Researcher: A proline in a loop of the target lies against several binder side chains at once. The target is a CENP-V/GFA domain-containing protein from Sphingomonadales, and the binder is a nanobody.

Target sequence: MPLEGGCQCKQVRYRVEGKPEHSAFCHCTDCRASSGAPVMVWSAFPAERFSVIAGEATVYSSNGVSMRHFCPTCGTGLWYTNEAALPGLVDIQTVTLDNPEALPPDAHIQAAEELGWMKTAHDLPHFERYPGA

Starting nanobody: QVQLQESGGGLVQAGGSLRLSCAASGSTSSIFGTGWYRQAPGKEREFVAAINSKGRISYADSVKGRFTISRDNAKNTVYLQMNSLKPEDTAVYYCAVALFRNIDDLYWGQGTQVTVSS

A model of the two together, with the target as the first chain:
Amino acid sequence: MPLEGGCQCKQVRYRVEGKPEHSAFCHCTDCRASSGAPVMVWSAFPAERFSVIAGEATVYSSNGVSMRHFCPTCGTGLWYTNEAALPGLVDIQTVTLDNPEALPPDAHIQAAEELGWMKTAHDLPHFERYPGA
Amino acid sequence: QVQLQESGGGLVQAGGSLRLSCAASGSTSSIFGTGWYRQAPGKEREFVAAINSKGRISYADSVKGRFTISRDNAKNTVYLQMNSLKPEDTAVYYCAVALFRNIDDLYWGQGTQVTVSS
């Protein structure tokens, strides 16, 4: 069953087919710097199982090899490629799927750079809605 | 630290062949992947071919069927066999390595010139 996803404004849309080769939380400093979030989640697919079905992403590269694809209108980061490290793979940002529960990660990578307070974040109080309601 | 030495470039007539080598030294066990890139005068650097530590290989469409990438782990060397060369393949060819510790940190070689005459 194919899965679809896209950016917040819905202008850029993609489709992936089959199972990902891996799915993981990535804690590296480059992921934090690019997203402004404490961690990113990636699901890697062979490029032949990935397609853009609407719109056009813009690309940012810090080094000419790592390619971060995002919506030029709303800024949502959508997929990543790096042919030197991940030849022929497209890493989609898993939480941009229409159903992000379809591809739960099963590993943490780059944990050497994990924020300390993220290791215990699950122990913090969980409010079902905005607190005080 | 990883150091890279490219070799094997040169002048060749169209239809000919060359084999480029990217020999790595230093902390070579830290290498996760190796790619070949090329840059012609006045153009942006472009991807050619890559191989990673898990054996995954990819080629740019413009070189598929003509170029073959391979790895010799004993020599810490990645090769690019370039067959059926065309004048459009004229460029400086660079190897780049991505490391296990952060695949966004890359080490580049100095480049080797490939010139294909018609």

How do they meet?

Modeller: That proline is target Pro87, and the nanobody's CDR2 covers it. CDR3 reaches target Asp30, Arg68, Tyr80 and Ala85, while framework residues rest on target Val65 and Glu83. Numbering is sequential along each chain and follows no antibody scheme. All the structures and outcomes here are computed predictions of the interface, not measurements.

Researcher: The first step is F32Y in CDR1, where Phe32 rests on target Ala85. What happens?

Modeller: It ranks about the same, so Phe32 stays. Tyrosine keeps the Ala85 contact, and its hydroxyl appears to add nothing. Binder Arg56 loses its hydrogen bond to the backbone of target Gly88.

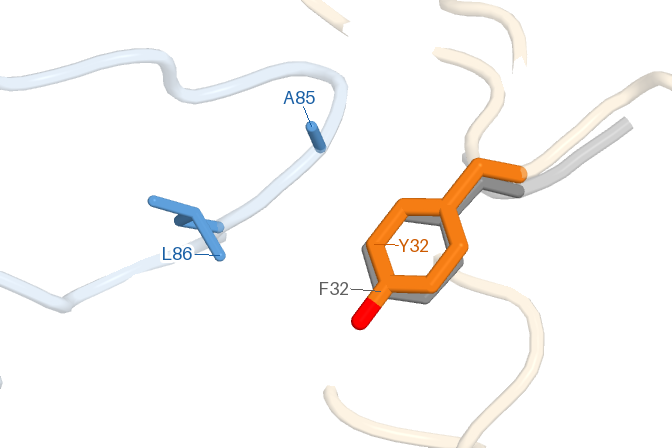
F32Y beside target Ala85 and Leu86, with the old side chain gray, the new one orange and target residues blue. Here and below, any dashes link polar atoms that lie close in one sampled model; some don't hold up in repeat predictions, and the text doesn't count them.

Researcher: Leu106 in CDR3 lies against target Asn63 and Val65. What about L106R?

Modeller: Predicted binding is far weaker, and the mutation is dropped. The variant has no reliable placement on the target. A long, charged side chain probably suits the nonpolar Val65 poorly.

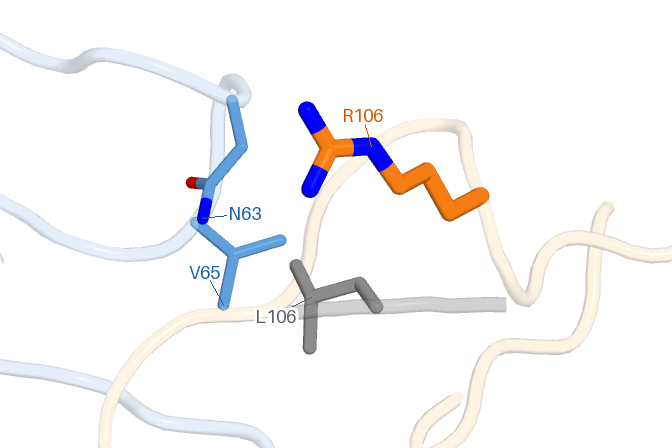
L106R laid onto the earlier pose, near target Asn63 and Val65.

Researcher: F100T and D104R come together in CDR3. Phe100 hydrogen-bonds through its backbone to target Gln110. Asp104 forms a salt bridge with target Arg68, hydrogen-bonds to Ser66 and Tyr80, makes a backbone bond to Asn63 and sits near the like-charged Asp30.

Modeller: The pair ranks far worse and is discarded. Thr100 only grazes target Ala85 and Gln110, while Arg104 engages target Thr29 and Glu113. Other contacts shift too: binder Arg101 gains a salt bridge with target Asp91, but binder Asn102 and Ile103 lose their hydrogen bonds. Reversing the charge beside target Arg68 plausibly displaces the loop, though the two mutations cannot be separated.

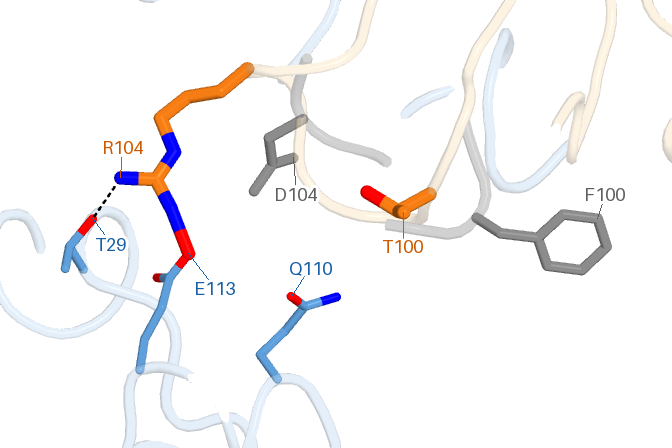
D104R and F100T with target Thr29, Gln110 and Glu113, the old binder laid onto the new pose.

Researcher: And A50R in CDR2, where alanine touches target Pro87?

Modeller: Computed binding goes down sharply, so Ala50 remains. No trustworthy pose emerges. There is probably too little room for arginine against the proline loop.

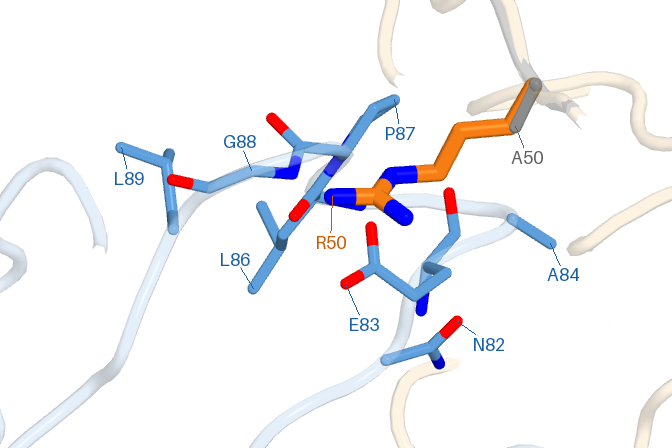
A50R laid onto the earlier pose, beside the target loop around Pro87.

Researcher: Next is I103F in CDR3. Ile103 contacts target Tyr80, Ala85 and Leu86, and its backbone hydrogen-bonds to Asn82.

Modeller: This is predicted to bind better and becomes the best design so far. Phe103 keeps the Asn82 bond and the packing on Ala85 and Leu86, though not on Tyr80. Binder Arg56 loses its bond to target Gly88. The broad ring may cover the nonpolar patch more fully, but the contacts alone do not explain the gain.

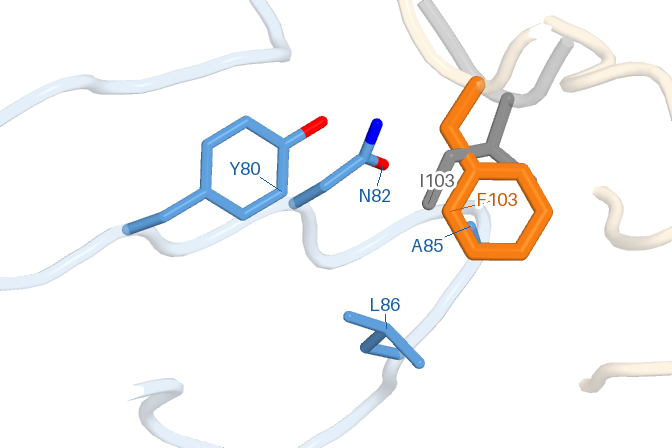
I103F among target Tyr80, Asn82, Ala85 and Leu86.

Researcher: With Phe103 carried forward, what do S58T and A98Y do? Ser58 in CDR2 touches target Pro87, and Ala98 in CDR3 touches target Ala85.

Modeller: They rank far worse, and neither is kept. Thr58 still meets Pro87. Tyr98 hydrogen-bonds to target Tyr80 and lies against Asn82 and Ala85, while binder Phe103 loses its hold on target Asn82, Ala85 and Leu86. The tyrosine seems to compete with Phe103 for space, although Thr58 may contribute to the loss.

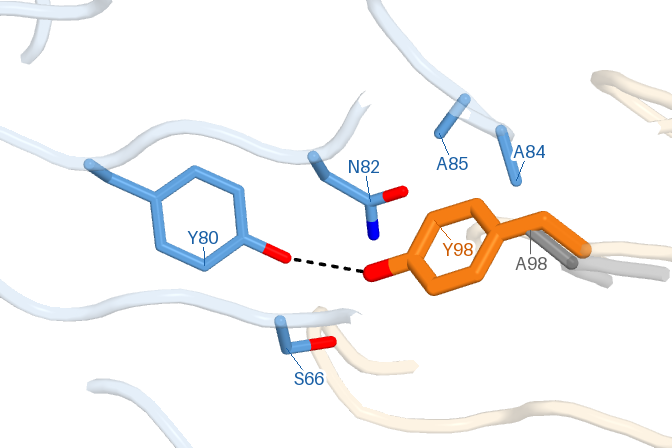
A98Y with target Ser66, Tyr80, Asn82, Ala84 and Ala85.

Researcher: How about N102E with D104L? In CDR3, Asn102 hydrogen-bonds to target Asp30, and Asp104 holds target Ser66, Arg68 and Tyr80.

Modeller: Predicted binding is much weaker, and the pair is set aside. The complex is too uncertain to read contacts from. Leucine cannot supply aspartate's side-chain bonds, and glutamate may repel Asp30, so either could be responsible.

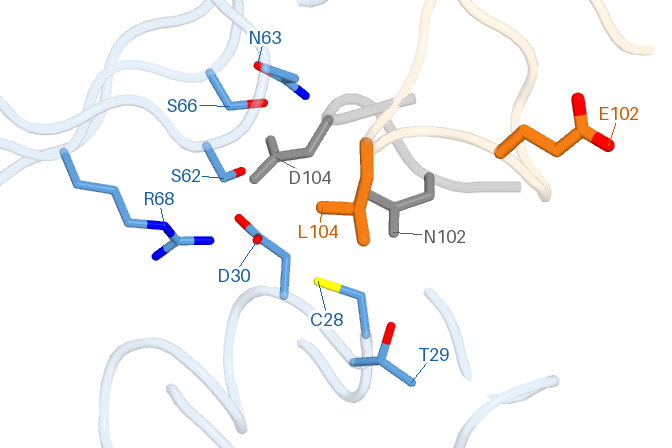
D104L and N102E near target Asp30, Asn63, Ser66 and Arg68.

Researcher: N52Y and S58R both fall in CDR2. Both old residues touch target Pro87, and Asn52 also hydrogen-bonds to the backbone of target Ala85.

Modeller: That variant is predicted to bind far worse and is dropped. It finds no dependable pose. Larger side chains may crowd the proline loop, but the effect cannot be assigned to either one.

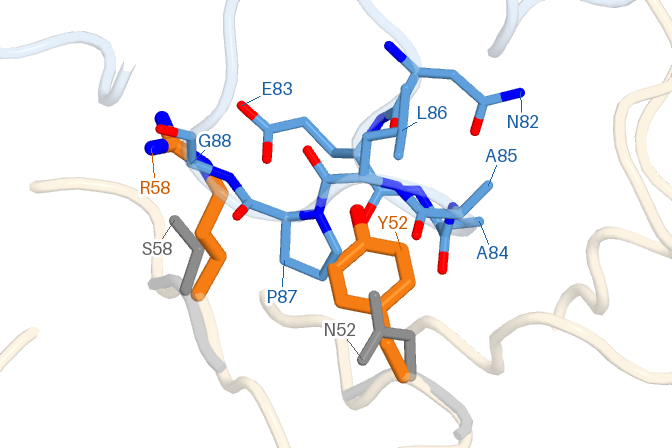
N52Y and S58R laid onto the earlier pose, along target Asn82 to Gly88.

Researcher: What does A98L do alone, at the binder's contact with target Ala85?

Modeller: It ranks far worse, so Ala98 stays. Leucine reaches target Val65, Ala84 and Ala85, but binder Ala50 shifts from target Pro87 to Ala84. Binder Arg56 loses its hydrogen bond to Pro87, and binder Phe103 loses its bond to target Asn82. Extra bulk apparently gains local packing by pushing the target loop out of position.

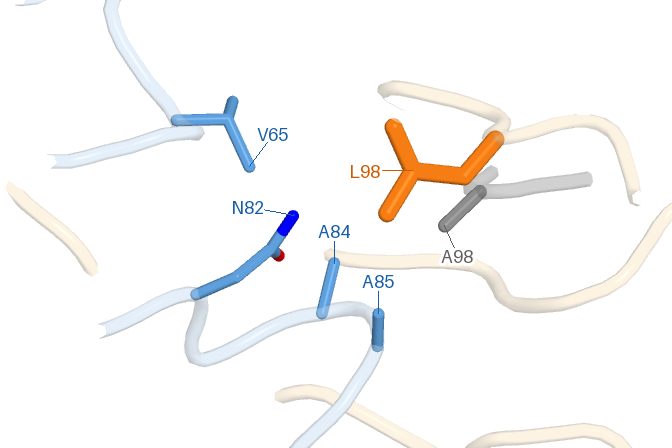
A98L with target Val65, Asn82, Ala84 and Ala85.

Researcher: The next step pairs S58G, at target Pro87, with N102S, at the hydrogen bond to target Asp30.

Modeller: Computed binding is about unchanged, and the best design so far stands. Ser102 still bonds to Asp30. Gly58 hardly reaches Pro87, binder Asn52 loses its packing there, and binder Ala50 picks up target Ala84. A small hydrogen-bond donor seems able to stand in for Asn102.

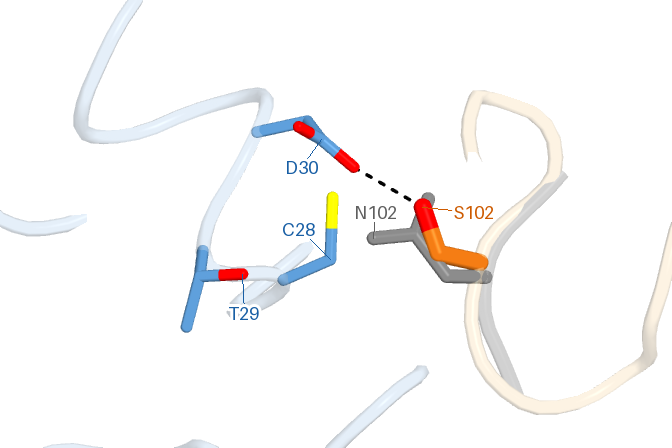
N102S beside target Cys28, Thr29 and Asp30.

Researcher: And A98S with F100P? Binder Ala98 rests on target Ala85, and the backbone of binder Phe100 bonds to target Gln110.

Modeller: Predicted binding is weaker, so both are dropped. Each contact survives, leaving the result unexplained. A hydroxyl in a nonpolar spot or a proline constraining CDR3 could be the cost.

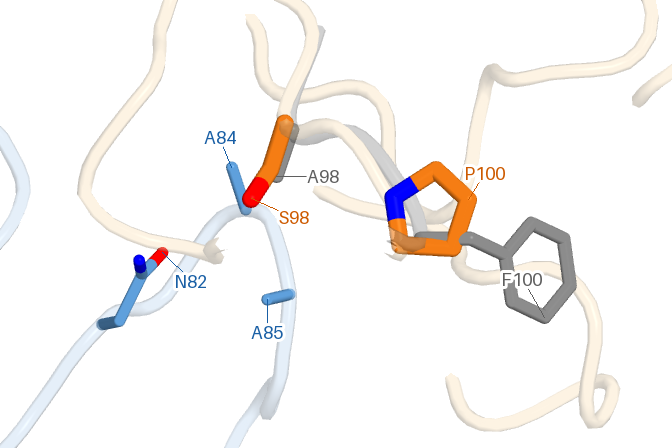
A98S and F100P with target Asn82, Ala84 and Ala85.

Researcher: F32Y comes up again, now alongside binder Phe103. Phe32 still touches target Ala85 beforehand.

Modeller: It ranks about level with the best design so far and is not adopted. Tyr32 makes the same contact, suggesting that either ring serves.

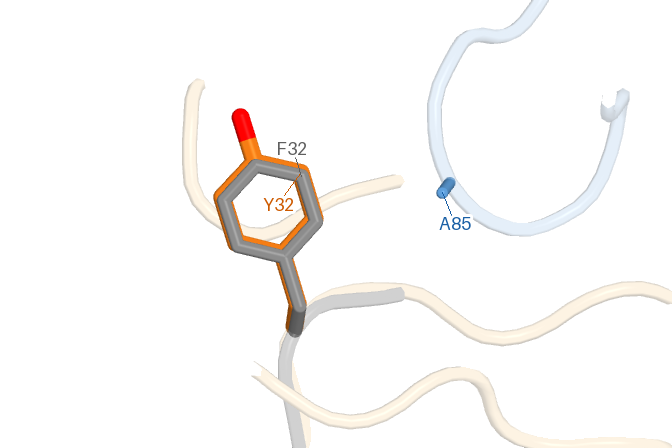
F32Y next to target Ala85.

Researcher: What about R56Y in CDR2? Arg56 forms a salt bridge with target Glu21, hydrogen-bonds to the Pro87 backbone and leans on Leu89.

Modeller: Computed binding goes down, and Arg56 is retained. Tyrosine hydrogen-bonds to Glu21 and lies against Pro87 and Leu89. That probably fails to repay the lost charge pairing and backbone bond.

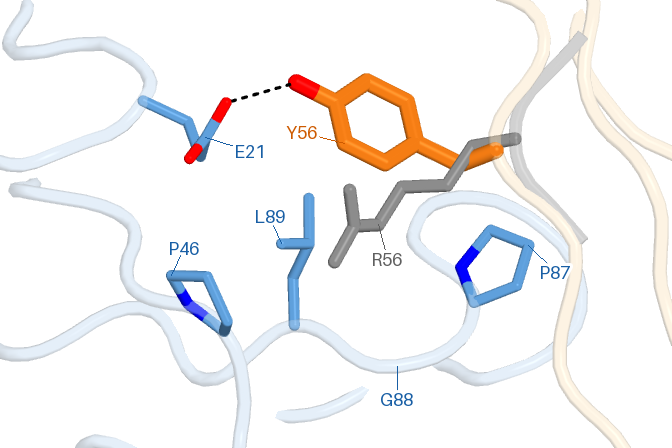
R56Y with target Glu21, Pro46, Pro87, Gly88 and Leu89.

Researcher: Then G35F with N102T. Gly35 in CDR1 just brushes target Ala84, and binder Asn102 bonds to target Asp30.

Modeller: The pair ranks far worse and is discarded. Its position on the target is uncertain. Since serine seems tolerated at binder position 102, I suspect the large ring replacing glycine, but neither mutation appears alone.

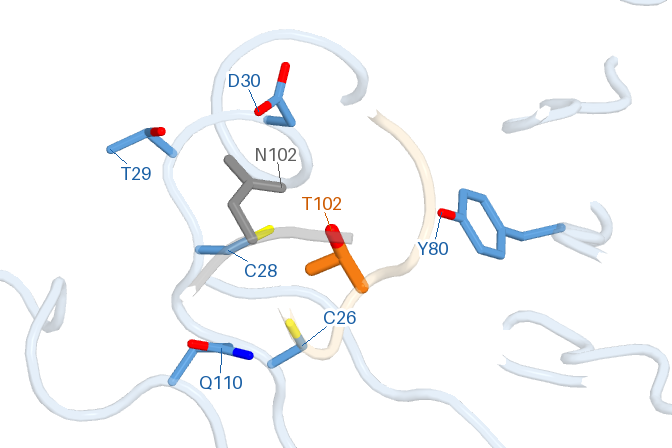
N102T laid onto the earlier pose, near target Cys28, Thr29 and Asp30.

Researcher: How does D104Y fare by itself? It replaces the aspartate that bonds to target Ser66, Arg68 and Tyr80 and sits close to Asp30.

Modeller: It is predicted to bind worse, so Asp104 stays. Tyrosine lies against all those residues, hydrogen-bonds to Arg68 and keeps the backbone bond to target Asn63. The salt bridge and the bonds to Ser66 and Tyr80 disappear, as does binder Asn102's bond to Asp30. The polar network seems worth more than relief from the nearby like charge.

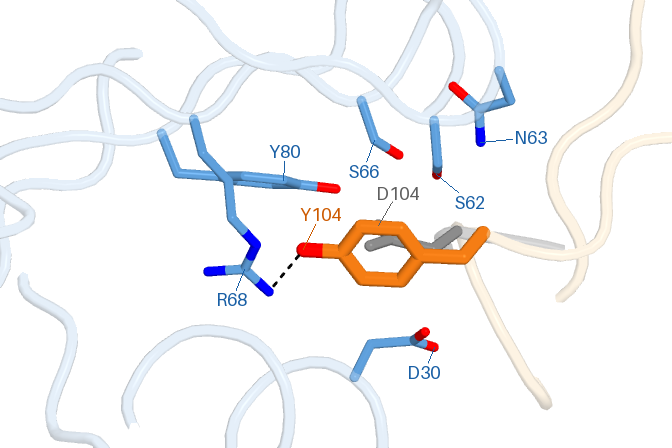
D104Y among target Asp30, Asn63, Ser66, Arg68 and Tyr80.

Researcher: S58A comes with L106I. Binder Ser58 touches target Pro87, and binder Leu106 touches target Asn63 and Val65.

Modeller: Predicted binding is stronger, making this the best design so far. Ala58 and Ile106 keep those partners, and framework Trp108 gains contact with target Gly64. Alanine may suit the nonpolar proline ring, or isoleucine's branching may fit better at Val65. Neither mutation can be credited separately.

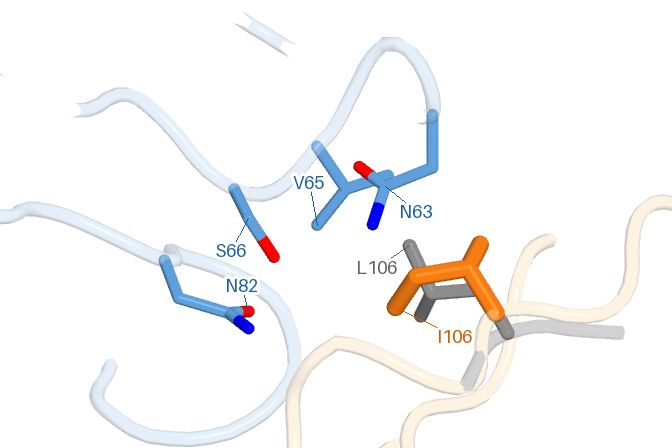
L106I with target Asn63, Val65, Ser66 and Asn82.

Researcher: On that design, what does L99D do? Leu99 in CDR3 has no consistent contact with the target.

Modeller: The ranking barely moves, and Leu99 stays. Asp99 finds no steady partner either, which probably explains the indifference. Binder Asp105 comes near the like-charged target Asp30 without evident cost.

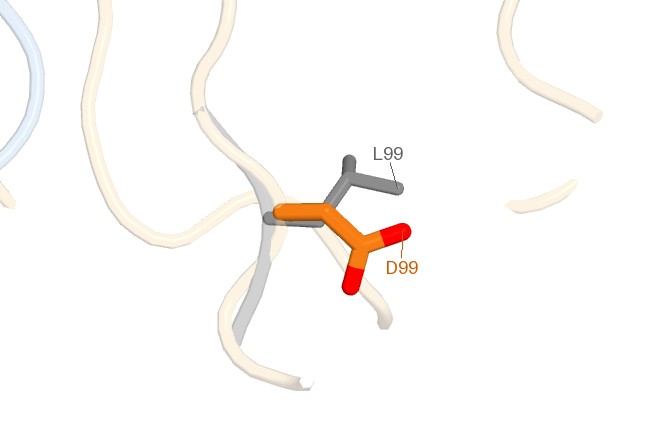
L99D, with no target residue close enough to draw.

Researcher: Which design is best overall?

Modeller: The one carrying S58A, I103F and L106I. It ranks far better than the start, and its interface is predicted with confidence.

Final nanobody: QVQLQESGGGLVQAGGSLRLSCAASGSTSSIFGTGWYRQAPGKEREFVAAINSKGRIAYADSVKGRFTISRDNAKNTVYLQMNSLKPEDTAVYYCAVALFRNFDDIYWGQGTQVTVSS

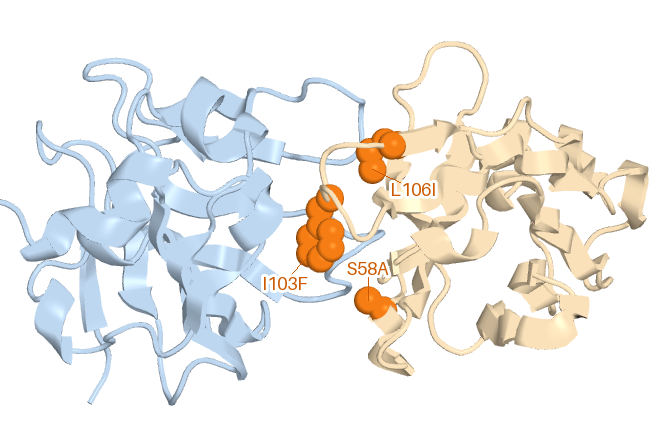
The whole final complex, with the target pale blue, the binder pale orange and the side chains changed by S58A, I103F and L106I as orange spheres.

Researcher: So what does this target want from a binder?

Modeller: The predictions favor a close fit around the target loop from Asn82 to Leu89. That means phenylalanine at binder position 103 against target Ala85 and Leu86, small residues at binder positions 50, 58 and 98, and binder Asn52 bonding to the loop's backbone. At target Val65 they favor a nonpolar surface, here binder Ile106 with framework Tyr37 and Trp108.

They also favor matched charges: binder Arg56 for target Glu21, and binder Asp104 for target Arg68 and the hydroxyls of Ser66 and Tyr80. Asparagine or serine at binder position 102 can bond to target Asp30. Tyrosine at binder position 32 and aspartate at 99 make little difference.

The clearest things to avoid are bulk at binder positions 50 and 98, arginine at 106, and trading either salt bridge for an aromatic ring. Large residues at binder positions 35, 52 and 58 are suspect too, though only from paired mutations. In these predictions, new contacts do not pay when they displace the ones holding the target's proline loop.